The target is a Mut7-C RNAse domain-containing protein.

Target sequence: MGNQAKFIADGMLGKIARWLRLMGYDVEYSKDISDNHLIDRARSSNRVLLTKDFELYRRARLKGVQAVYLRGSCLEEDLAQLARLNYITLKVDLKRTRCPLCNGSLREIGRFEAAKYVSPEIVEVHERFWICSKCGKVYWIGKHWISIQERLHEARKLLSSSNSR

Starting nanobody, numbered sequentially along the chain: QVQLVETGGGLVQAGGSLRLSCAASGNTSGIQLMGWYRQAPGKQRELVAAIATVGSTNYADSVQGRFTISRDNAKNAVYLQMNSLTPEDTAVYFCNAFKGSGSFLGPTYDYWGQGTQVTVSS

Computed backbone of the complex, before any changes:
Amino acid sequence: MGNQAKFIADGMLGKIARWLRLMGYDVEYSKDISDNHLIDRARSSNRVLLTKDFELYRRARLKGVQAVYLRGSCLEEDLAQLARLNYITLKVDLKRTRCPLCNGSLREIGRFEAAKYVSPEIVEVHERFWICSKCGKVYWIGKHWISIQERLHEARKLLSSSNSR
Amino acid sequence: QVQLVETGGGLVQAGGSLRLSCAASGNTSGIQLMGWYRQAPGKQRELVAAIATVGSTNYADSVQGRFTISRDNAKNAVYLQMNSLTPEDTAVYFCNAFKGSGSFLGPTYDYWGQGTQVTVSS
């Protein structure tokens, strides 16, 4: 595929960062990073700065950094805004998903390999697992997956509504 | 709750070795990973090494080949053998235990020790 945007999220956007990583996007996030370091990092790494702080947004723009001032009252509205601006596509492809916790790449593993990391109770119930190459955390599809799909569906509905503009 | 107690830090000359220990107590069921992070003054806390309950290991590039993580299942303890130390390894080293549901975007819990100072003099 072609190039896709990379992001850096301000410290208040941990949830957005995890969702974007699930959706396959490279997102830097640190809870305790200062505004000046955010702007400098965004510039040096050619990342789009995401923030809900309008003053940070203005300062980033003045320094030539691509930035998005997120205006949503909920996750779905923020995701729809990013999609409307053509920064993201509202889908999850688990072959492209990044580790939601550390931004590392994921590798799919089977039950036999997963048994080296997770308890027998989990291995008995689930067939597909993913392991992060950077932090070693293991994931599977659980009950939260239905909620994830519902929220992405709502974001897509919001995107469709606003496209009549 | 999981409580983690680190021991084994100290002052060592460059080229030397140290062995860190961490014992976990409390509600230890469901721990996926234990490991070590470090934080130098003015820097972000970074992963050093992690070990899964069943023994698989992961290392930061900066310590690969020099550090070895191991565990003692009977004691719920993990160890970090640090060889060929340099002044750049100077940091507070924190033991970490991770309990996750493993579900994408599901709840996760990290537990931290209070840290042990490692100082490597040139």

All structures and effects described here are computed, coming from comparisons of predicted interfaces and not from measurement.

## Mutant 1: A52L

The nanobody's A52, in CDR2, packs against target Y117. Enlarging it to leucine is predicted to weaken binding, and the starting design remains the current lead. The mutant cannot be placed reliably on the target, so its contacts are unknown. In this binding orientation, there may be too little room beside Y117 for a larger side chain.

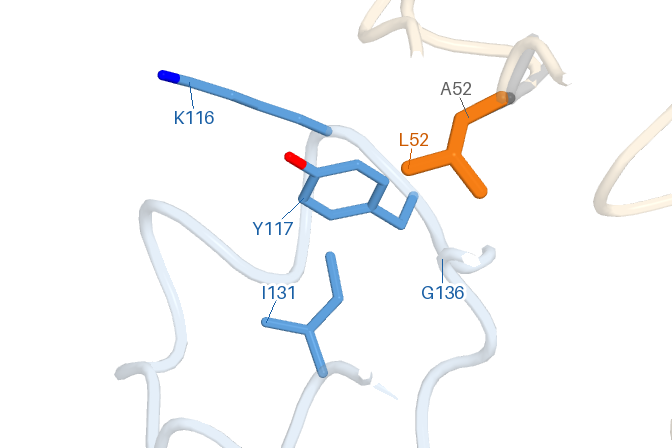
A52L overlaid on the earlier design's pose near target K116, Y117, I131 and G136, with the old side chain gray, the new one orange and target residues blue. Dashes in these pictures mark polar contacts in a single prediction; the text follows the consensus of the predictions, so the two can differ.

## Mutant 2: F104I/L105E

Both substitutions fall in CDR3. F104 sits among target L22, L94, T97, P100, L106, W130, Y139, W140 and W145, while L105 rests on target R18, W19, L22, P100 and I148. The pair is predicted to weaken binding, with no dependable binding mode. Isoleucine probably fills the pocket less well, and glutamate brings charge to a mostly nonpolar patch, but their effects cannot be separated.

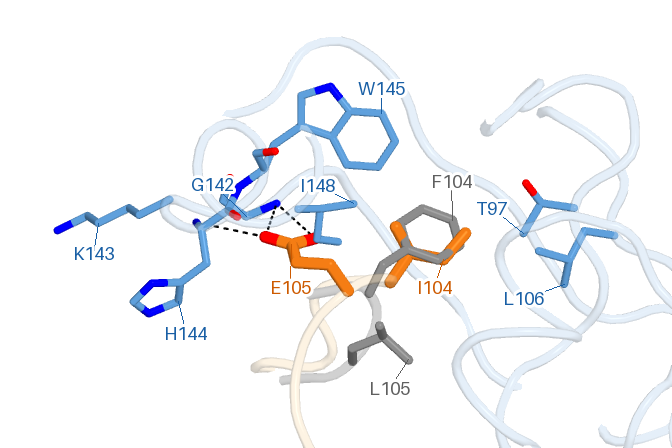
F104I/L105E with target T97, L106, H144, W145 and I148.

## Mutant 3: V54E/S103L

V54 in CDR2 contacts target K116 and Y117, and S103 in CDR3 lies against target H144. Weaker binding is predicted, and the placement of the nanobody becomes uncertain. Any attraction between glutamate and target K116 appears insufficient to help the pair. Lost valine packing or crowding by leucine could be responsible.

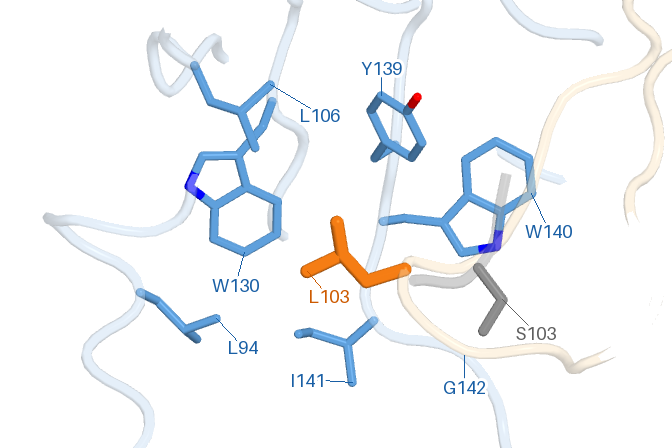
S103L with target L94, L106, W130, Y139 and W140.

## Mutant 4: F98A/L105F

In CDR3, F98 packs against target L101 and K137, and L105 covers the patch around target W19 and L22. Together the substitutions are predicted to weaken binding. No well-defined complex emerges. Removing the ring at position 98 plausibly costs nonpolar contact, although a contribution from the bulkier F105 cannot be excluded.

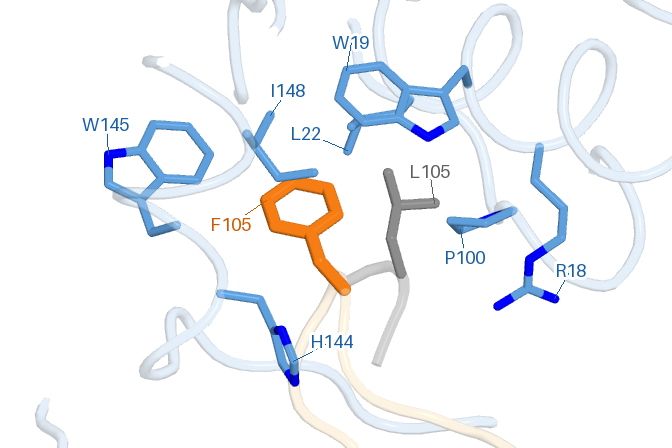
L105F with target R18, W19, L22, P100 and I148.

## Mutant 5: A52L/L105F

This mutant enlarges both A52, next to target Y117, and L105, on the target's W19 patch. It is predicted to weaken binding, so the starting design is kept. The orientation is again unresolved. Because A52L is already unfavorable alone on this background, the result says little about phenylalanine at position 105.

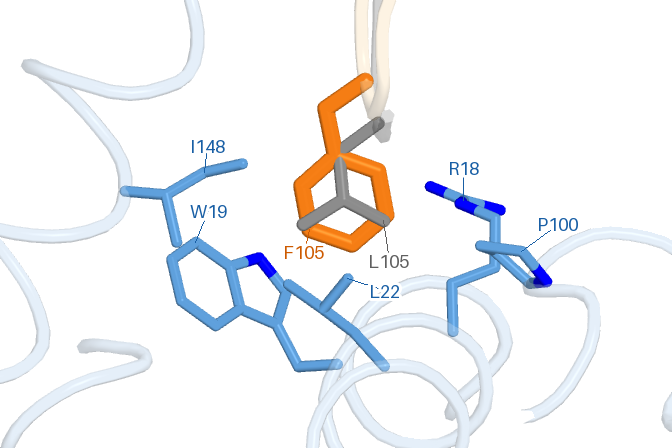
L105F alongside target R18, W19, L22, P100 and I148.

## Mutant 6: T53I/S103G

T53 in CDR2 has no consistent contact with the target, whereas S103 in CDR3 touches target H144. The combination is predicted to strengthen binding and becomes the current lead. I53 also lacks a consistent contact, G103 only grazes target Y139 and W140, and the nanobody's G102 loses its backbone hydrogen bond to W140. These contacts do not explain the gain. Glycine may let CDR3 settle more comfortably, but neither substitution is tested alone.

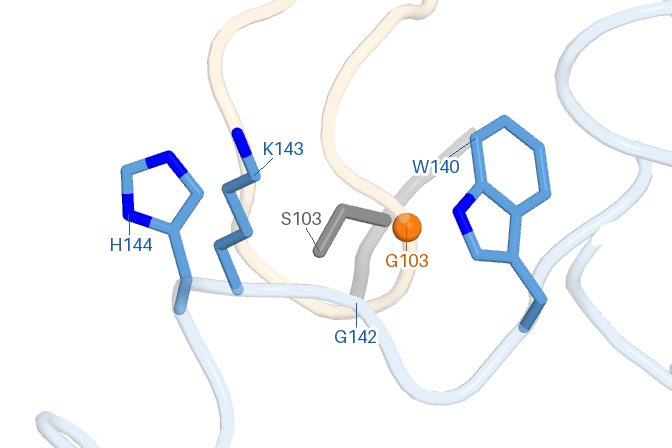
S103G with target W140, G142, K143 and H144.

## Mutant 7: S56Y

S56 in CDR2 lies against target Y117. With tyrosine here, binding is predicted to weaken, and the substitution is dropped. Y56 still packs on Y117, so the contacts offer no clear cause. A small side chain may simply fit this spot better than a second aromatic ring.

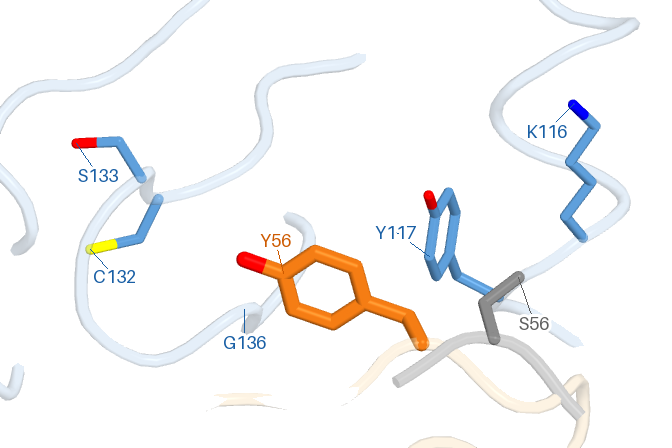
S56Y with target K116, Y117, C132, S133 and G136.

## Mutant 8: V54G/L105F

In the current lead, V54 touches target K116, and L105 packs on target R18, W19, L22, P100 and I148. Predicted binding is essentially unchanged, and the lead is retained. G54 trades packing for a backbone-to-backbone hydrogen bond with K116, while F105 meets the same residues as leucine. The patch thus seems able to accept an aromatic ring, though opposing effects of the two substitutions could be cancelling.

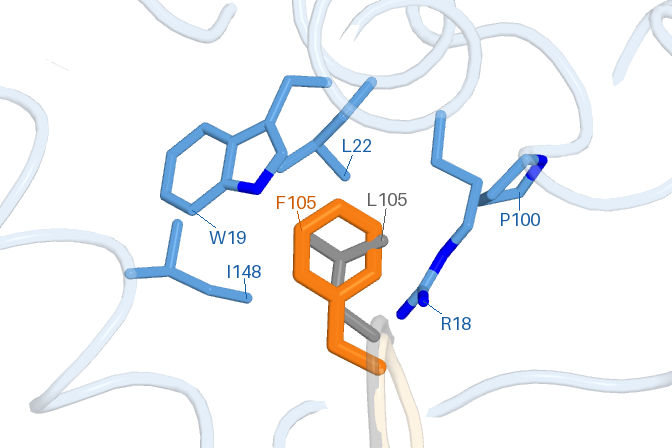
L105F against target R18, W19, L22, P100 and I148.

## Mutant 9: P107M

P107 in CDR3 rests on target H144. Methionine is predicted to weaken binding and is not carried forward. M107 makes no persistent contact, and a new salt bridge between nanobody D110 and target K137 does not make up the difference. Proline probably contributes both by packing on the histidine and by restraining the loop.

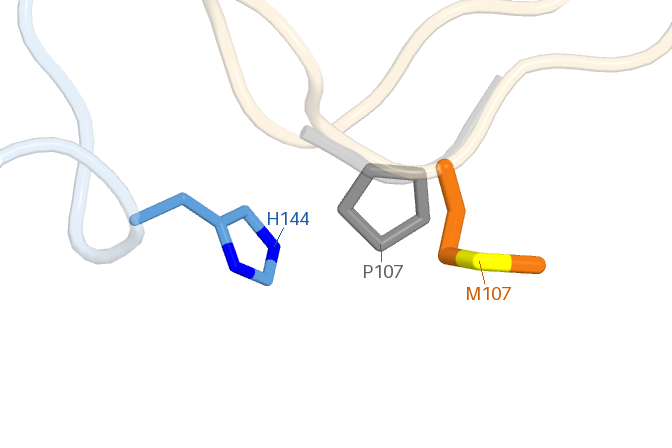
P107M with target H144.

## Mutant 10: F104P/G106R

F104 fills the pocket lined by target L22, L94, W130, Y139 and W145, and in the current lead its backbone hydrogen-bonds to that of target W140. The neighboring nanobody residue G106 just brushes target H144. These substitutions are predicted to weaken binding severely, leaving no credible binding mode. Proline removes both the aromatic ring and the backbone NH, a likely source of damage, while arginine may further disturb the loop.

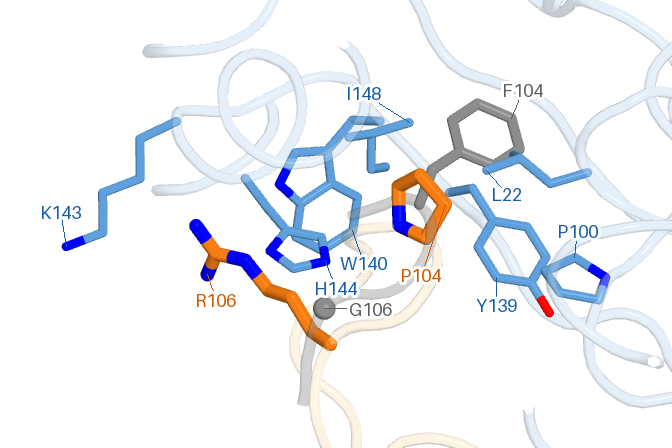
F104P/G106R with target L22, P100, Y139, W140, H144 and I148.

## Mutant 11: S56T/P107R

S56 contacts target Y117, and P107 contacts target H144. The prediction is for weaker binding, so the lead stands. T56 keeps the Y117 contact, but R107 only skims H144. As with methionine, loss of proline's packing and rigidity is a reasonable explanation, although threonine may share in the effect.

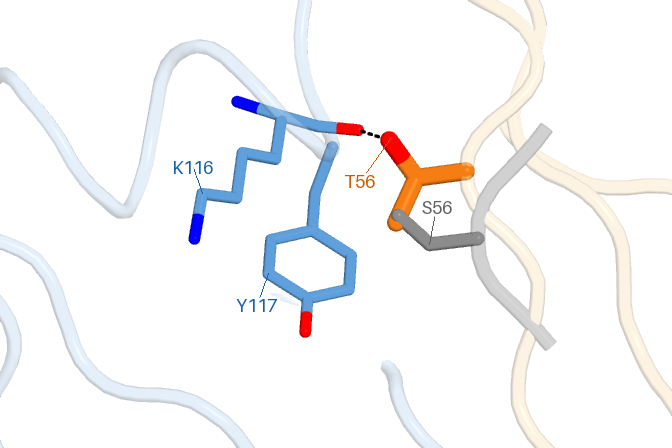
S56T with target K116 and Y117.

## Mutant 12: Q32F

Q32 in CDR1 packs on target V118 and hydrogen-bonds to the backbone of target V138. Phenylalanine is predicted to strengthen binding, and this mutant, which retains T53I/S103G, takes over as the current lead.

The nanobody shifts on the target, with F32 now lying against target L101, C135, G136 and K137. Nanobody S29 gains a hydrogen bond to the backbone of target S119, I53 reaches target Y117, and A52 moves from Y117 to target C135. Nanobody L33 and L47 lose their respective contacts with target K137 and C135. The ring probably suits the nonpolar surface formed by L101 and the aliphatic part of K137, though the gain may belong to the rearrangement as a whole.

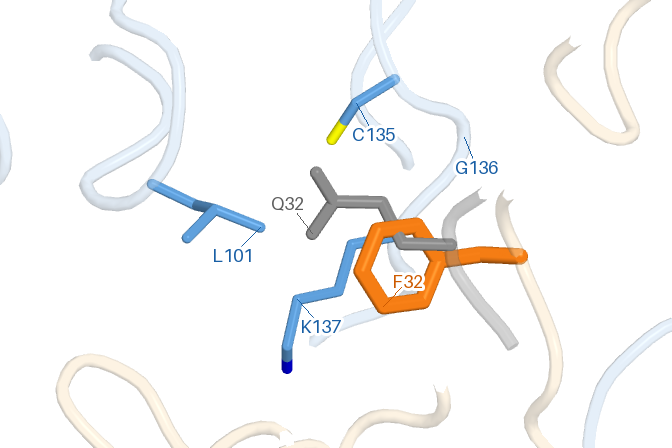
Q32F with target L101, C135, G136 and K137, the old binder overlaid on the new pose.

## Mutant 13: L33D/G102D

L33 in CDR1 now has no regular target contact, while G102 in CDR3 once more forms a backbone-to-backbone hydrogen bond with target W140. The two aspartates are predicted to weaken binding sharply and are rejected. The complex is too uncertain to assign contacts. A side chain at position 102 may obstruct the close backbone approach, and charge at position 33 could unsettle the nanobody's own loops.

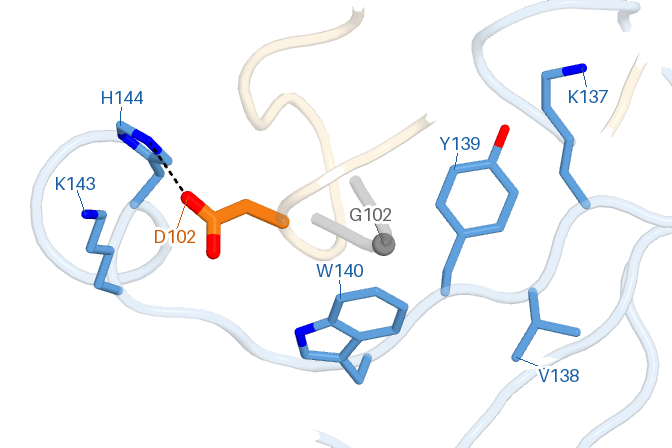
G102D with target K137, V138, Y139, W140 and H144.

## Mutant 14: G102Q/L105R

G102 pairs with the backbone of target W140. L105 packs on the target's W19 patch and hydrogen-bonds through its backbone to target R18. A large loss of binding is predicted, and no reliable orientation is found. Glutamine may crowd the backbone pairing, while arginine places positive charge on a nonpolar surface beside R18. Either could account for the loss.

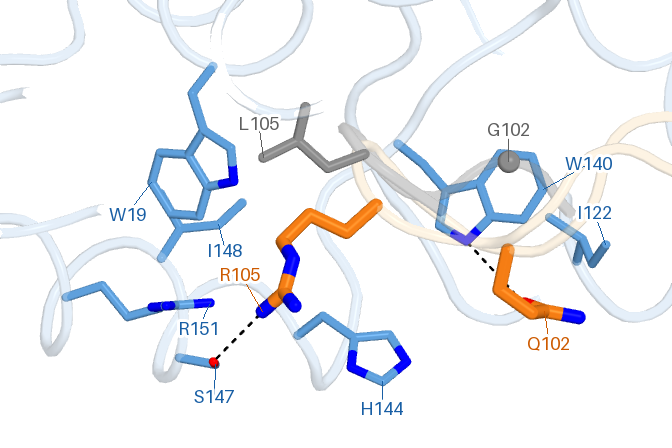
G102Q/L105R with target W19, W140, H144, I148 and R151.

## Mutant 15: G30N/A52L

G30 in CDR1 makes only slight contact with target Y117, and A52 in CDR2 now packs on target C135. The pair is predicted to strengthen binding greatly and becomes the current lead.

N30 forms a backbone-to-backbone hydrogen bond with Y117, hydrogen-bonds to the backbone of target V138, and packs on that valine. L52 keeps the C135 contact. Elsewhere, nanobody S29 packs on target S119, and the L105 backbone gains a hydrogen bond to target H144. Nanobody V54 leaves target I131 and G136 for C135, which F32 no longer touches.

Asparagine is well suited to satisfying exposed backbone groups, making it a plausible contributor, but the substitutions are not separated here. A52L was unfavorable in the starting design. It may be accommodated now because position 52 faces C135 instead of Y117.

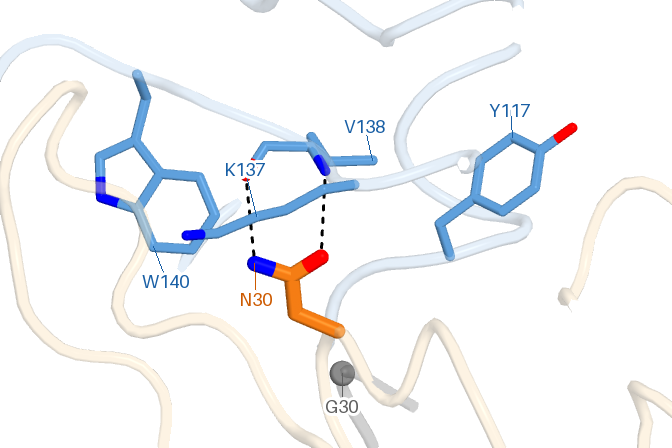
G30N with target Y117, K137, V138 and W140.

## Mutant 16: G100L

The nanobody's G100, in CDR3, lightly touches target K137. Leucine alone is predicted to weaken binding drastically, and the lead is unchanged. No trustworthy complex is obtained. Despite its slight contact, glycine may be needed to leave space near K137 or to permit a backbone conformation that leucine disfavors.

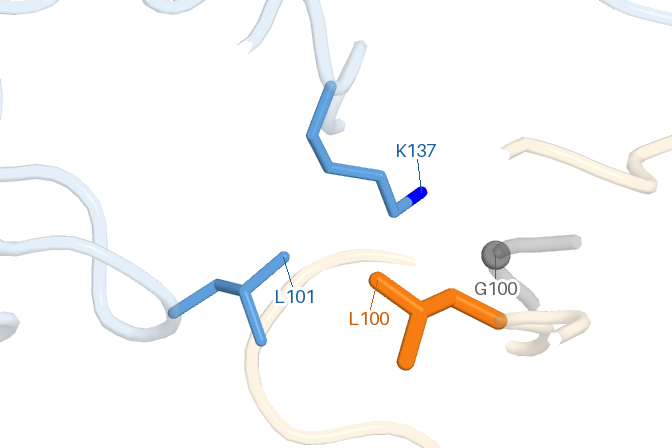
G100L with target L101 and K137.

## Mutant 17: F32K/G106Y

F32 in CDR1 packs on target L101 and K137, and the backbone of G106 in CDR3 hydrogen-bonds to target R18. Binding is predicted to be much weaker, and the mutant is discarded. Its position on the target is poorly defined. Lysine would replace aromatic packing with a like charge next to K137, and tyrosine could distort the loop near R18. Their individual shares are unknown.

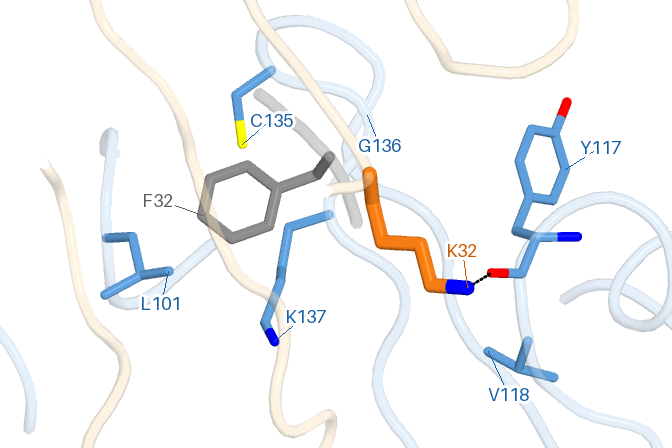
F32K with target L101, Y117, V118, C135, G136 and K137.

## Mutant 18: T108N

T108 in CDR3 has marginal contact with target K137. Asparagine leaves predicted binding about the same and is not adopted. N108 hydrogen-bonds to K137, while nanobody S29 stops packing on target S119. The changes may offset each other, or the new bond may add little over the bonds these polar groups can make with water.

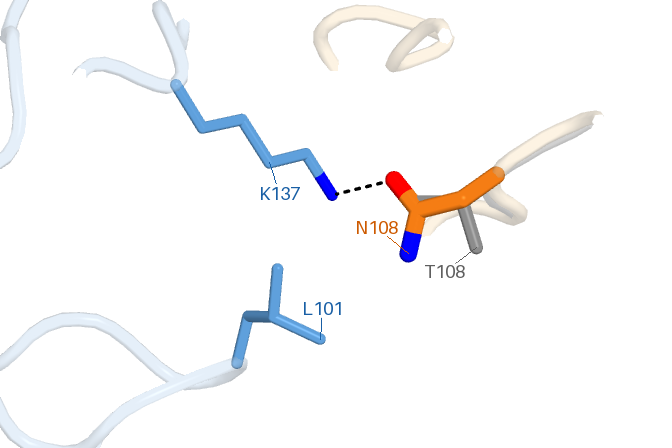
T108N with target L101 and K137.

## Final design and target preferences

The best design overall is mutant 15, which carries G30N/Q32F/A52L/T53I/S103G. It has a confidently modelled interface and is predicted to bind far more strongly than the starting nanobody.

Final sequence: QVQLVETGGGLVQAGGSLRLSCAASGNTSNIFLMGWYRQAPGKQRELVAAILIVGSTNYADSVQGRFTISRDNAKNAVYLQMNSLTPEDTAVYFCNAFKGSGGFLGPTYDYWGQGTQVTVSS

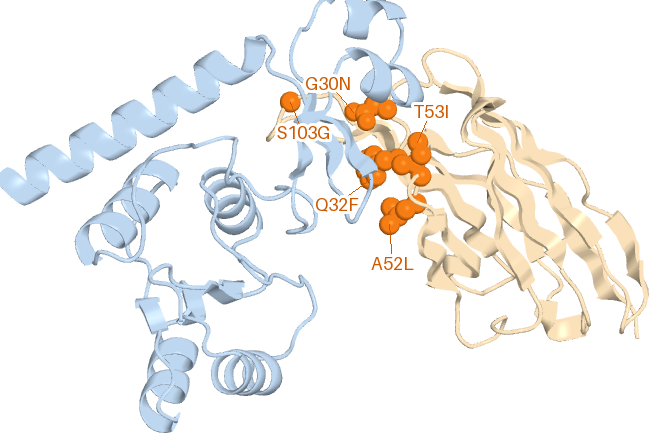
The final complex, with the target pale blue, the binder pale orange and side chains that differ from the start as orange spheres.

The predictions favor a hydrophobic CDR3 anchor. Nanobody F104 occupies the pocket formed by target L22, L94, T97, L106, W130, Y139 and W145. L105 covers target R18, W19, L22, P100, H144 and I148, where phenylalanine also appears tolerable. Around this anchor, the favored nanobody residues are glycines at 100, 102, 103 and 106, with G102 and G106 hydrogen-bonding to target W140 and R18, respectively. Proline is preferred at 107, on the evidence of an earlier lead.

In CDR1, the predictions favor an aromatic side chain at 32 against target L101 and K137, and small polar residues at 29 and 30 that bond to the backbone of target S119, Y117 and V138. In CDR2, aliphatic side chains at 52, 53 and 54 cover target C135, Y117 and G136, with leucine at 52 accepted only in the shifted orientation.

The predictions disfavor replacing F104, introducing charge at nanobody positions 32 or 105, placing tyrosine at 56, and adding bulk at the CDR3 glycines. Among those glycines, only G100 is tested alone, and the evidence for positions 104 and 105 and against charge at 32 likewise comes from paired substitutions.